# Mutating a nanobody against a Bacteroidota prolyl isomerase

A site that mixes oily side chains with charged groups and exposed backbone poses a double problem: a binder must cover the nonpolar surface while replacing the hydrogen bonds that polar atoms lose as water leaves. The target here, a peptidyl-prolyl cis-trans isomerase from Bacteroidota, presented such a site, built mostly from strands and loops.

Target sequence: MITTASGLQYKTLKEGTGDKAKSGDEVFIHETMSYRNDSLLFDSRTLPTPVKVLIGGNQAIKGVDEGLRGMQQGEIRKMIVPPALSKRSGNPTFPHPDSVLVYEVELIEIVK

Starting nanobody (VHH) sequence: QVQLQESGGGLVQAGGSLKLSCTASGLTFGIYAMGWFRQIARKKREFVASITSIGRVTNYLDSVKGRFIISRDDAKNTLYLQMNSLKPEDTAVYYCAANLLRLGGSPNEGDNYWGQGTQVTVSS

All structures and binding outcomes here were predicted by a model, not measured in the laboratory. Numbering is sequential along each chain and follows no antibody scheme.

In the starting complex, the binder's CDR3 loop laid L101, R102 and L103 across the target's strands, while its CDR2 loop covered target Y35 and L40 to D43. Binder framework residues F37 and W114 met the target loop carrying P92 and F94. Each mutant was made from, and compared with, the best design so far, called the reference.

## Mutant 1: N99I, P107Q, D111A

With N99I, P107Q and D111A, the binder was predicted to grip more loosely than the starting design. In CDR3, N99 had rested on target F94, P107 had touched target N58 and Q59, and D111 had hydrogen-bonded to target N91. Alanine cannot make that side-chain bond, but the mutant had no reliable pose, and no single mutation could be blamed.

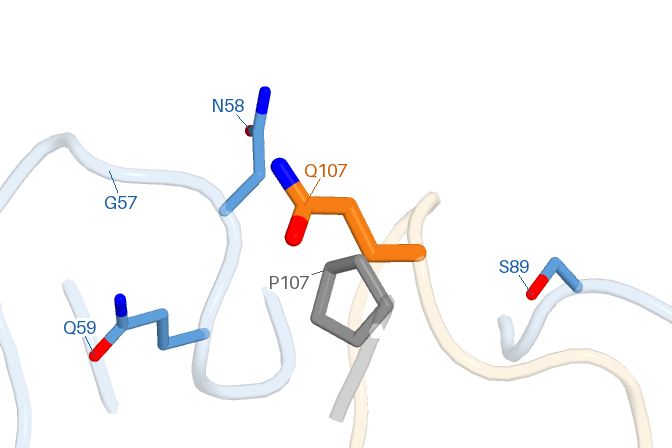
Binder P107Q near target G57, N58, Q59 and S89, with the old side chain gray, the new one orange and target residues blue. Throughout, dashed lines are the polar contacts of just the one model drawn; the description keeps to bonds found in a majority of the models.

## Mutant 2: L100Y, L101G, L103E

The computed affinity of the L100Y, L101G, L103E mutant sank below the reference's. L100 had only grazed the target, whereas L101 had covered target M33, F42 and F94, and L103 had lain against target E31, V51 and V53. No trustworthy pose emerged. Removing one leucine and putting an acid near a target glutamate were both plausible costs.

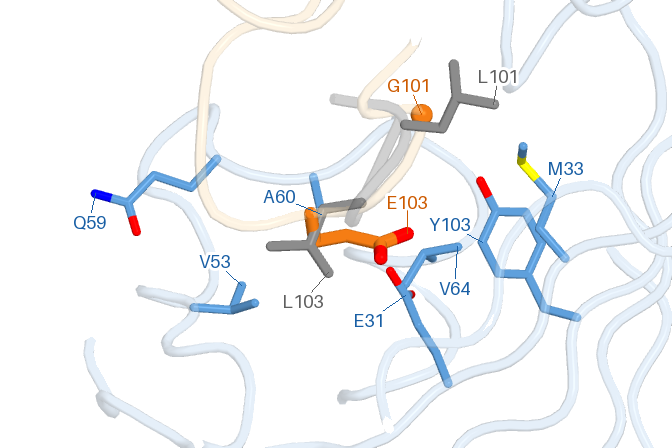
Binder L103E and L101G, with target E31, M33, V53 and Q59.

## Mutant 3: G104S

When G104S was tried, modelled binding dropped. The backbone of this CDR3 glycine had hydrogen-bonded to target R88, and the serine version could not be placed with confidence. Glycine allows tight turns that other residues resist, which may have mattered here.

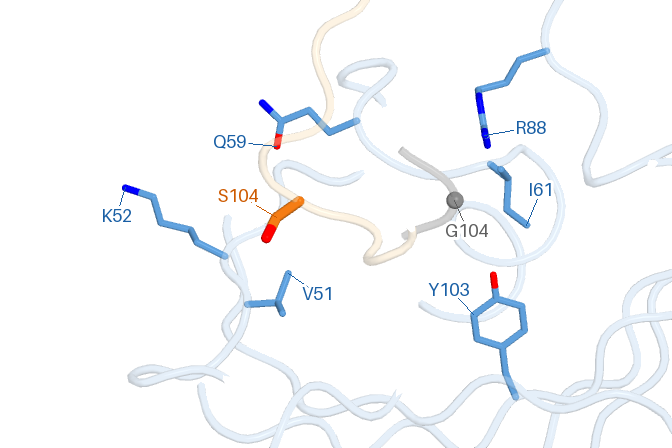
Binder G104S laid onto the reference pose, near target Q59, I61, R88 and Y103.

## Mutant 4: I54N, G105A, D111K

The prediction marked I54N, G105A and D111K together as affinity-reducing. In CDR2, I54 had pressed against target L40, F42 and D43; in CDR3, G105 had brushed target Q59 and R88, and D111 had bonded to target N91. Lost nonpolar contact, a stiffer loop or the reversed charge could each have contributed, but the mutant's position was too uncertain to tell.

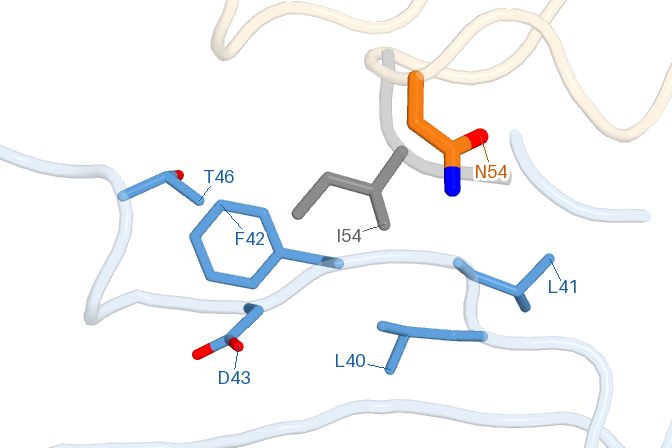
Binder I54N overlaid on the reference pose, beside target L40, F42 and D43.

## Mutant 5: L100T, L103E, G104A

Once L100T, L103E and G104A were made, the expected grip was looser than the reference's. The model found no dependable arrangement. This CDR3 set again put a charge where leucine had met target V51 and V53, and again gave position 104 a side chain, so it could not separate those effects.

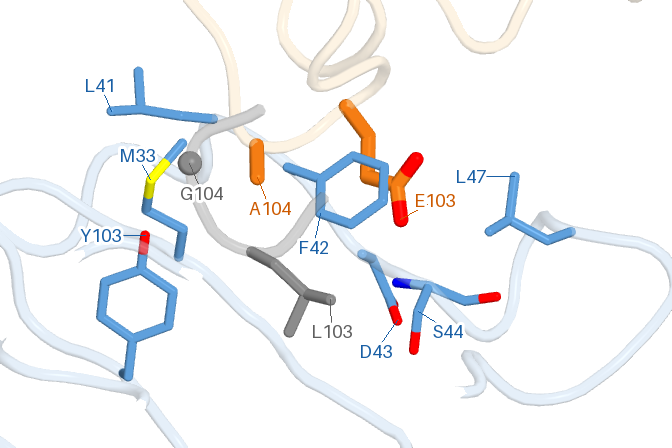
Binder L103E and G104A placed on the reference pose, with target M33, F42, L47 and Y103.

## Mutant 6: G55N

The predicted affinity of G55N rose above the reference's. This CDR2 position made only glancing contact with target L40, both as glycine and as asparagine, so the contacts did not explain the gain. G55N was carried forward as the new reference.

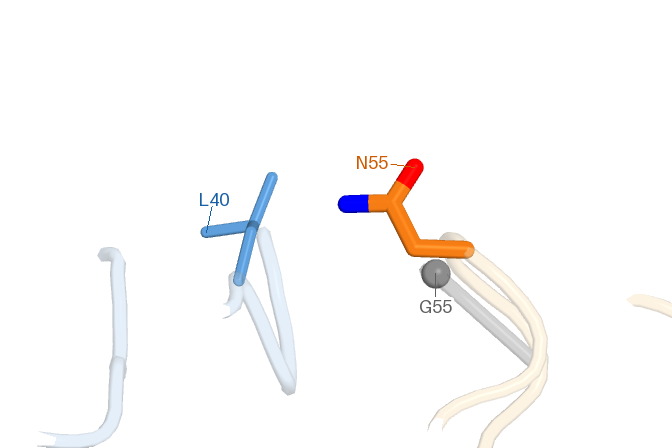
Binder G55N beside target L40.

## Mutant 7: L103G

With L103G, binding fell, according to the model. The CDR3 backbone kept its hydrogen bonds to target E31 and I61, but the leucine's packing against target V51, V53, Q59 and A60 vanished, as did a backbone bond from binder G104 to target Y103. New contacts from binder F47 and S50 to the target's P95 to P97 stretch did not compensate. The leucine therefore seemed to supply a nonpolar fit that backbone bonds alone could not replace.

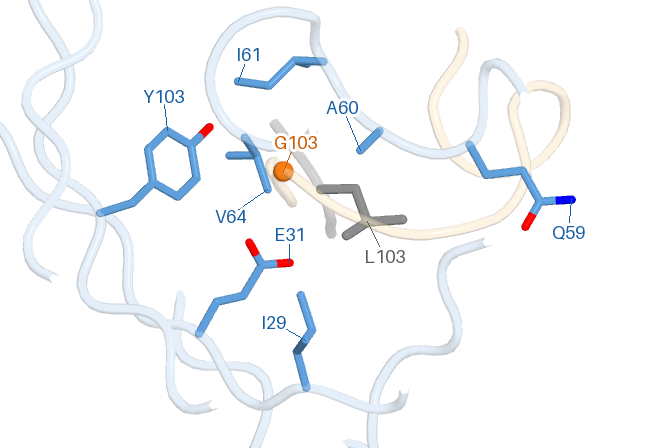
Binder L103G among target E31, Q59, A60 and I61.

## Mutant 8: I31N, R102S, G105T

I31N, R102S and G105T were computed to be strongly affinity-reducing as a set. I31 in CDR1 had skimmed target T46 and L47, and G105 had skimmed target F94, while R102 had lain across target F42 and V51. Shortening the arginine or crowding the glycine's position might have unsettled CDR3, though there was no credible pose to check.

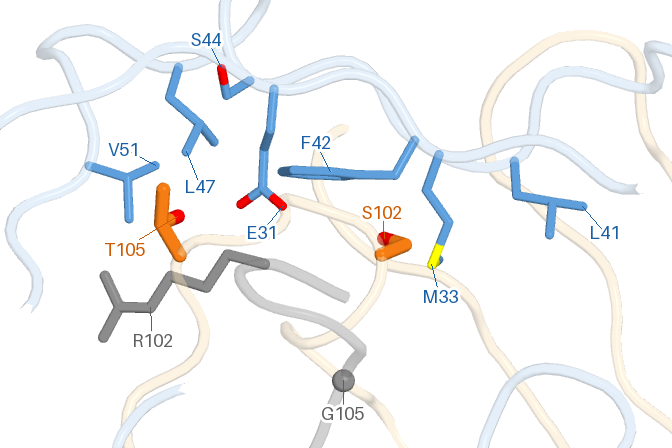
Binder R102S and G105T superimposed on the reference pose, with target E31, F42, L47 and V51.

## Mutant 9: I31N, P107Q, N112L

With I31N, P107Q and N112L in place, the binder was predicted to grip far more tightly than the reference. Previously, I31 and N112 had made only faint contacts, and P107 had no consistent partner in the G55N design. Now N31 packed against target L47, Q107 against target R88, and L112 against target N91. Elsewhere, binder F47 reached target P95 and P97, and binder S50 left target F94 to hydrogen-bond with the P95 backbone, although binder L100 lost target L47.

Replacing a rigid proline may have let CDR3 settle differently. However, I31N and P107Q had each appeared in a weaker combination, and none of the three was tested alone, so the credit belonged to the set. All three joined G55N in the new reference.

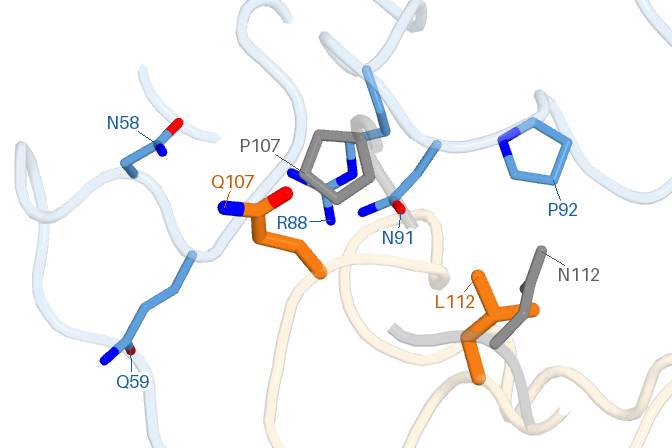
Binder P107Q and N112L near target Q59, R88, N91 and P92, with the old binder laid onto the new pose.

## Mutant 10: V57I

The modelled affinity of V57I stayed about level with the reference's. The larger CDR2 side chain kept target L41 and exchanged target Y35 for S39, while binder N59 lost its packing on target Y35 and binder F47 lost target P95. This patch apparently tolerated an extra carbon without profiting from it, and valine was retained.

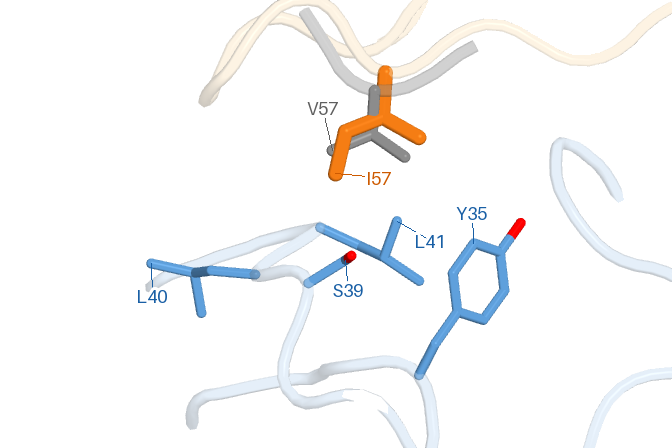
Binder V57I with target Y35, S39, L40 and L41.

## Mutant 11: G104S

When G104S was tried in this newer background, predicted binding dropped sharply. Glycine had lightly touched target I61, R88, F94 and Y103; serine instead brushed target V51, V53, Q59 and A60. Binder L103 gained packing on target E31, but binder F47 lost target P95 and P97, and binder S50 traded its hydrogen bond for contact with target F94. With serine unfavorable in both backgrounds, the loop probably depended on glycine's small size or flexibility.

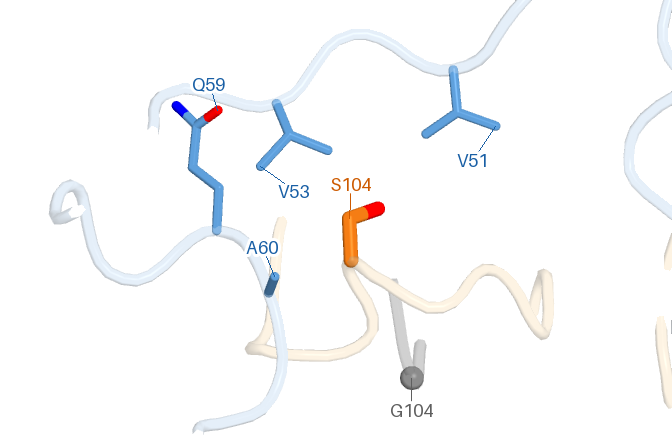
Binder G104S near target V51, V53, Q59 and A60, with the old binder overlaid on the new pose.

## Mutant 12: R102V

The model classed R102V as strongly affinity-reducing. Valine still touched target F42 and V51, as arginine had, so the local contacts did not account for the result. Farther away, binder F47 lost target P95 and P97, and binder S50 lost its bond to P95. Arginine's length or positive charge may have helped seat the whole binder.

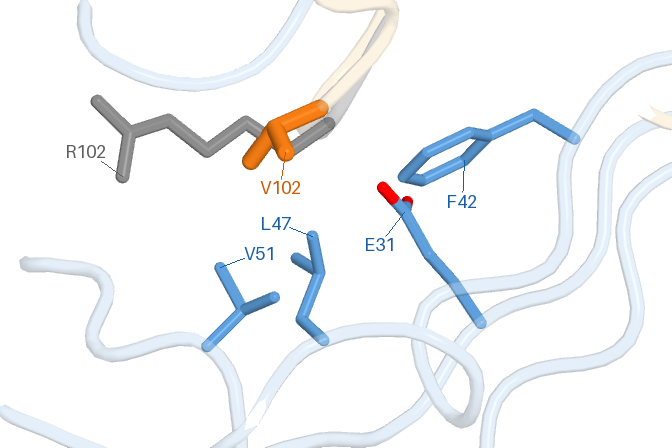
Binder R102V with target E31, F42, L47 and V51.

## Mutant 13: S50M, N55W, R102L

After S50M, N55W and R102L, the computed grip was far looser than the reference's. In CDR2, S50 and N55 had hydrogen-bonded to the backbone of target P95 and L40, respectively. Both bonds disappeared, although M50 still touched P95 and W55 spread over target L40 to D43 and T46. L102 added target L47 to the arginine's partners. Broader nonpolar coverage seemed a poor exchange for the polar groups removed, though the individual costs were unresolved.

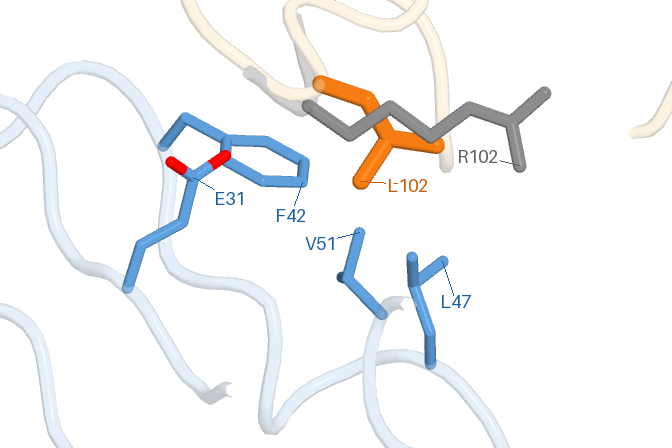
Binder R102L beside target E31, F42, L47 and V51.

## Mutant 14: R102I, Q107T, N108D

The expected affinity of the R102I, Q107T, N108D mutant sank far below the reference's. I102 kept target F42 and V51 and added L47, while T107 kept target R88 and bonded to the target's S89 backbone. N108 had hydrogen-bonded to the backbone of target Q59, but D108 merely grazed target S89 and G90. Aspartate lacks asparagine's donor group, which may have contributed alongside the missing arginine. Binder F47 and S50 also lost contacts around target P95.

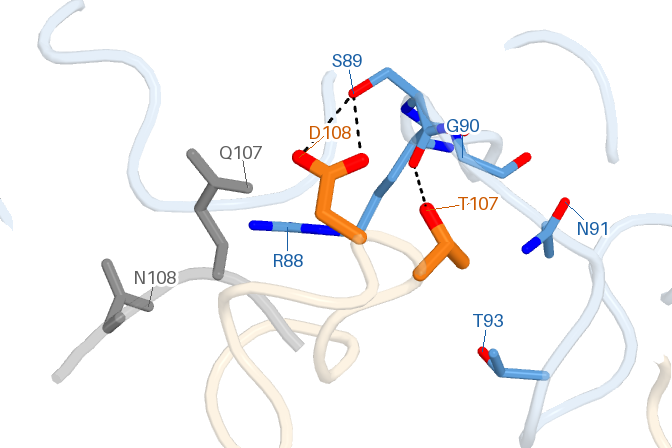
Binder Q107T and N108D near target R88, S89 and G90, with the old binder placed on the new pose.

## Mutant 15: N108Y

On trying N108Y, the model showed a steep fall in binding. Tyrosine still leaned on target Q59 but no longer hydrogen-bonded to its backbone. Binder S50 also parted from target P95, and binder F47 from target P97. This single mutation suggested that a compact amide suited the position much better than a bulky ring.

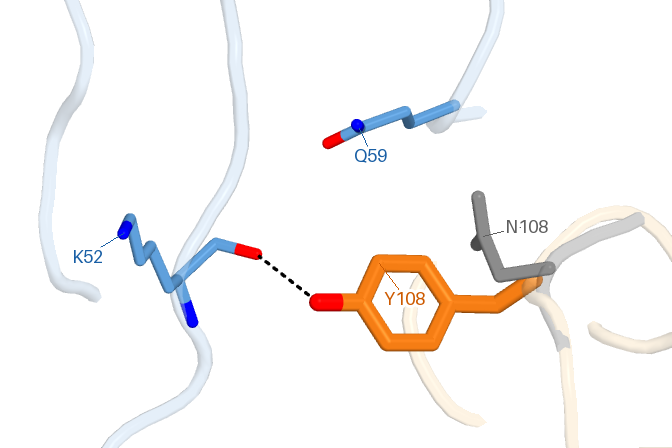
Binder N108Y with target K52 and Q59.

## Mutant 16: S50A, R102S, L112A

Together, S50A, R102S and L112A were predicted to be strongly affinity-reducing. Lacking a hydroxyl, A50 gave up the bond to target P95 and rested on target F94. S102 kept target F42 and V51, but A112 lost the leucine's contact with target N91. Binder F47 and T52 also left target P95, so the shorter side chains may have jointly loosened the hold on that loop.

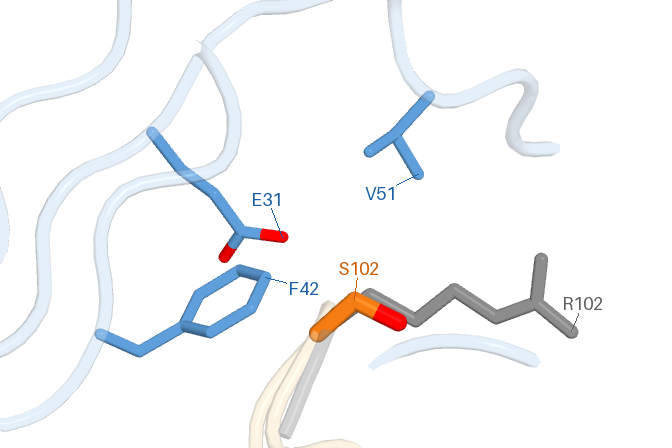
Binder R102S with target E31, F42 and V51.

## Mutant 17: N99A, R102S, G105S

Once N99A, R102S and G105S were made, the modelled grip was far weaker than the reference's. N99 had lain against target F94 and R102 against target F42 and V51, while the G105 backbone had bonded to target R88. No convincing pose remained. The result agreed with the other arginine replacements, but any of these CDR3 mutations could have contributed.

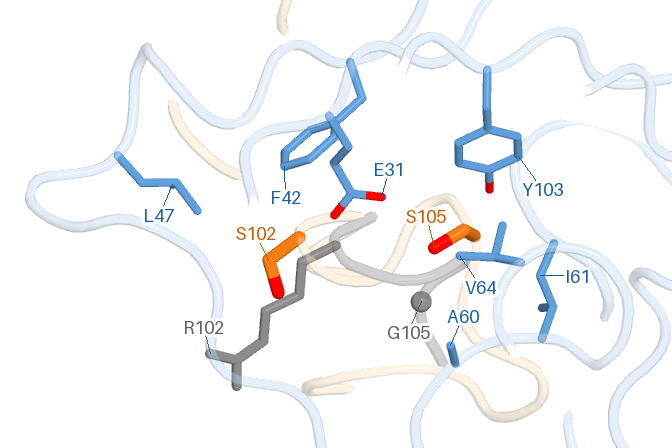
Binder G105S and R102S laid onto the reference pose, with target E31, F42, I61 and Y103.

## Mutant 18: I54A, L101A, L112M

Predicted affinity for the I54A, L101A, L112M mutant fell far below the reference's. I54 had covered target L40, F42 and D43; L101 had bridged target M33, F42, F94 and P95; and L112 had met target N91. The mutant could not be positioned reliably. The two alanines plausibly left gaps around target F42, while methionine's effect was unknown.

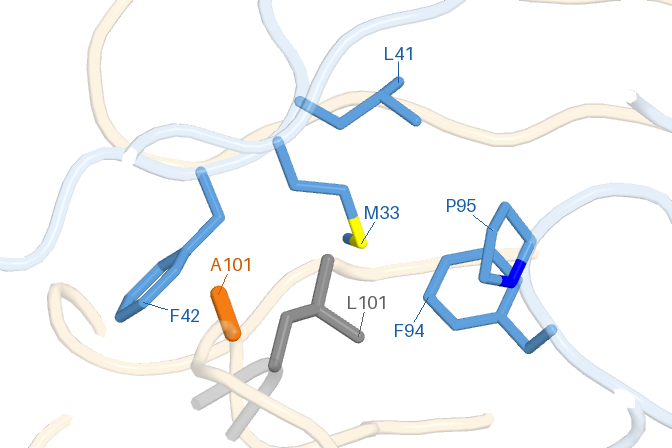
Binder L101A among target M33, L41, F42, F94 and P95.

## Mutant 19: Q107N

With Q107N, computed binding dropped. The shorter CDR3 amide kept target R88 and gained a hydrogen bond to the backbone of target N58. However, binder S106 lost its bond to the target's P92 backbone, and binder T52 and A97 lost target P95 and F94, respectively. The local gain apparently did not repay those losses, and glutamine stayed.

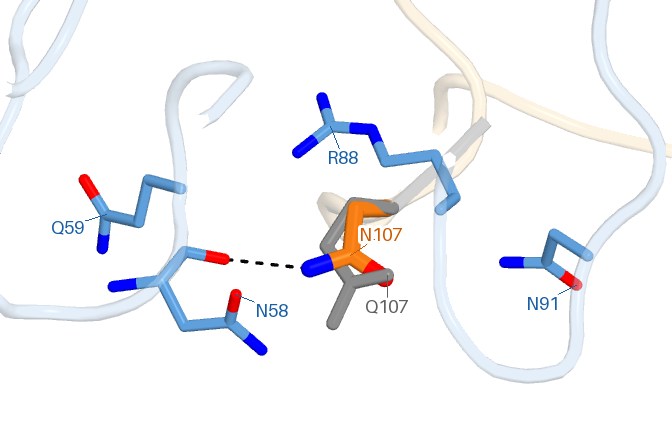
Binder Q107N with target N58, Q59, R88 and N91.

## The resulting design

The best design overall was mutant 9, carrying I31N, G55N, P107Q and N112L. It was predicted to bind far better than the starting nanobody, with a confidently modelled interface.

Final sequence: QVQLQESGGGLVQAGGSLKLSCTASGLTFGNYAMGWFRQIARKKREFVASITSINRVTNYLDSVKGRFIISRDDAKNTLYLQMNSLKPEDTAVYYCAANLLRLGGSQNEGDLYWGQGTQVTVSS

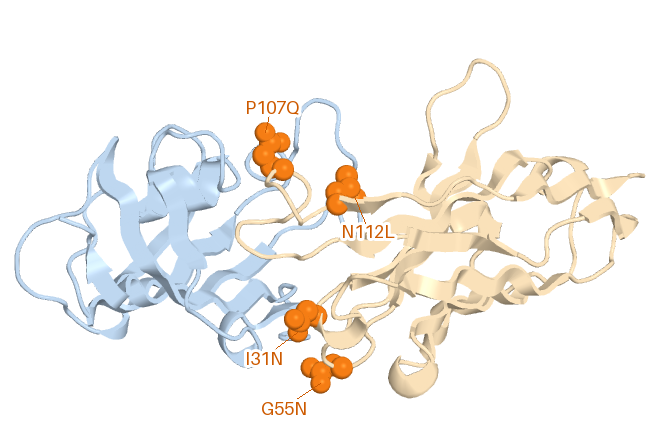
The whole final complex, with the target pale blue, the binder pale orange and the side chains that differ from the start as orange spheres.

## What this target wanted from a binder

The predictions favored substantial aliphatic side chains over the target's nonpolar patches: binder L103 against target V51 and V53, and binder I54 and L101 around target F42. Only L103 was tested alone. They also favored arginine at binder position 102 and glycine at 104, even though the glycine made little direct contact.

Around that center, the favored design used small polar side chains to bond with target backbone: S50 to P95, N55 to L40 and N108 to Q59. Binder N31, Q107 and L112 were favored as a group, and position 57 accepted valine or isoleucine. The binder's framework aromatics F37, F47 and W114, never mutated, lined the target loop from P92 to P97. Contact with that loop often diminished in weaker mutants, although gaining it did not rescue L103G.

The predictions argued against removing the side chain of binder L103, adding one at 104, replacing R102 with a smaller uncharged residue, shortening Q107 or giving up the N108 amide. Combined mutations also cautioned, less directly, against an acid at 103, trimming 54 and 101, and trading the hydrogen bonds at 50 and 55 for nonpolar bulk.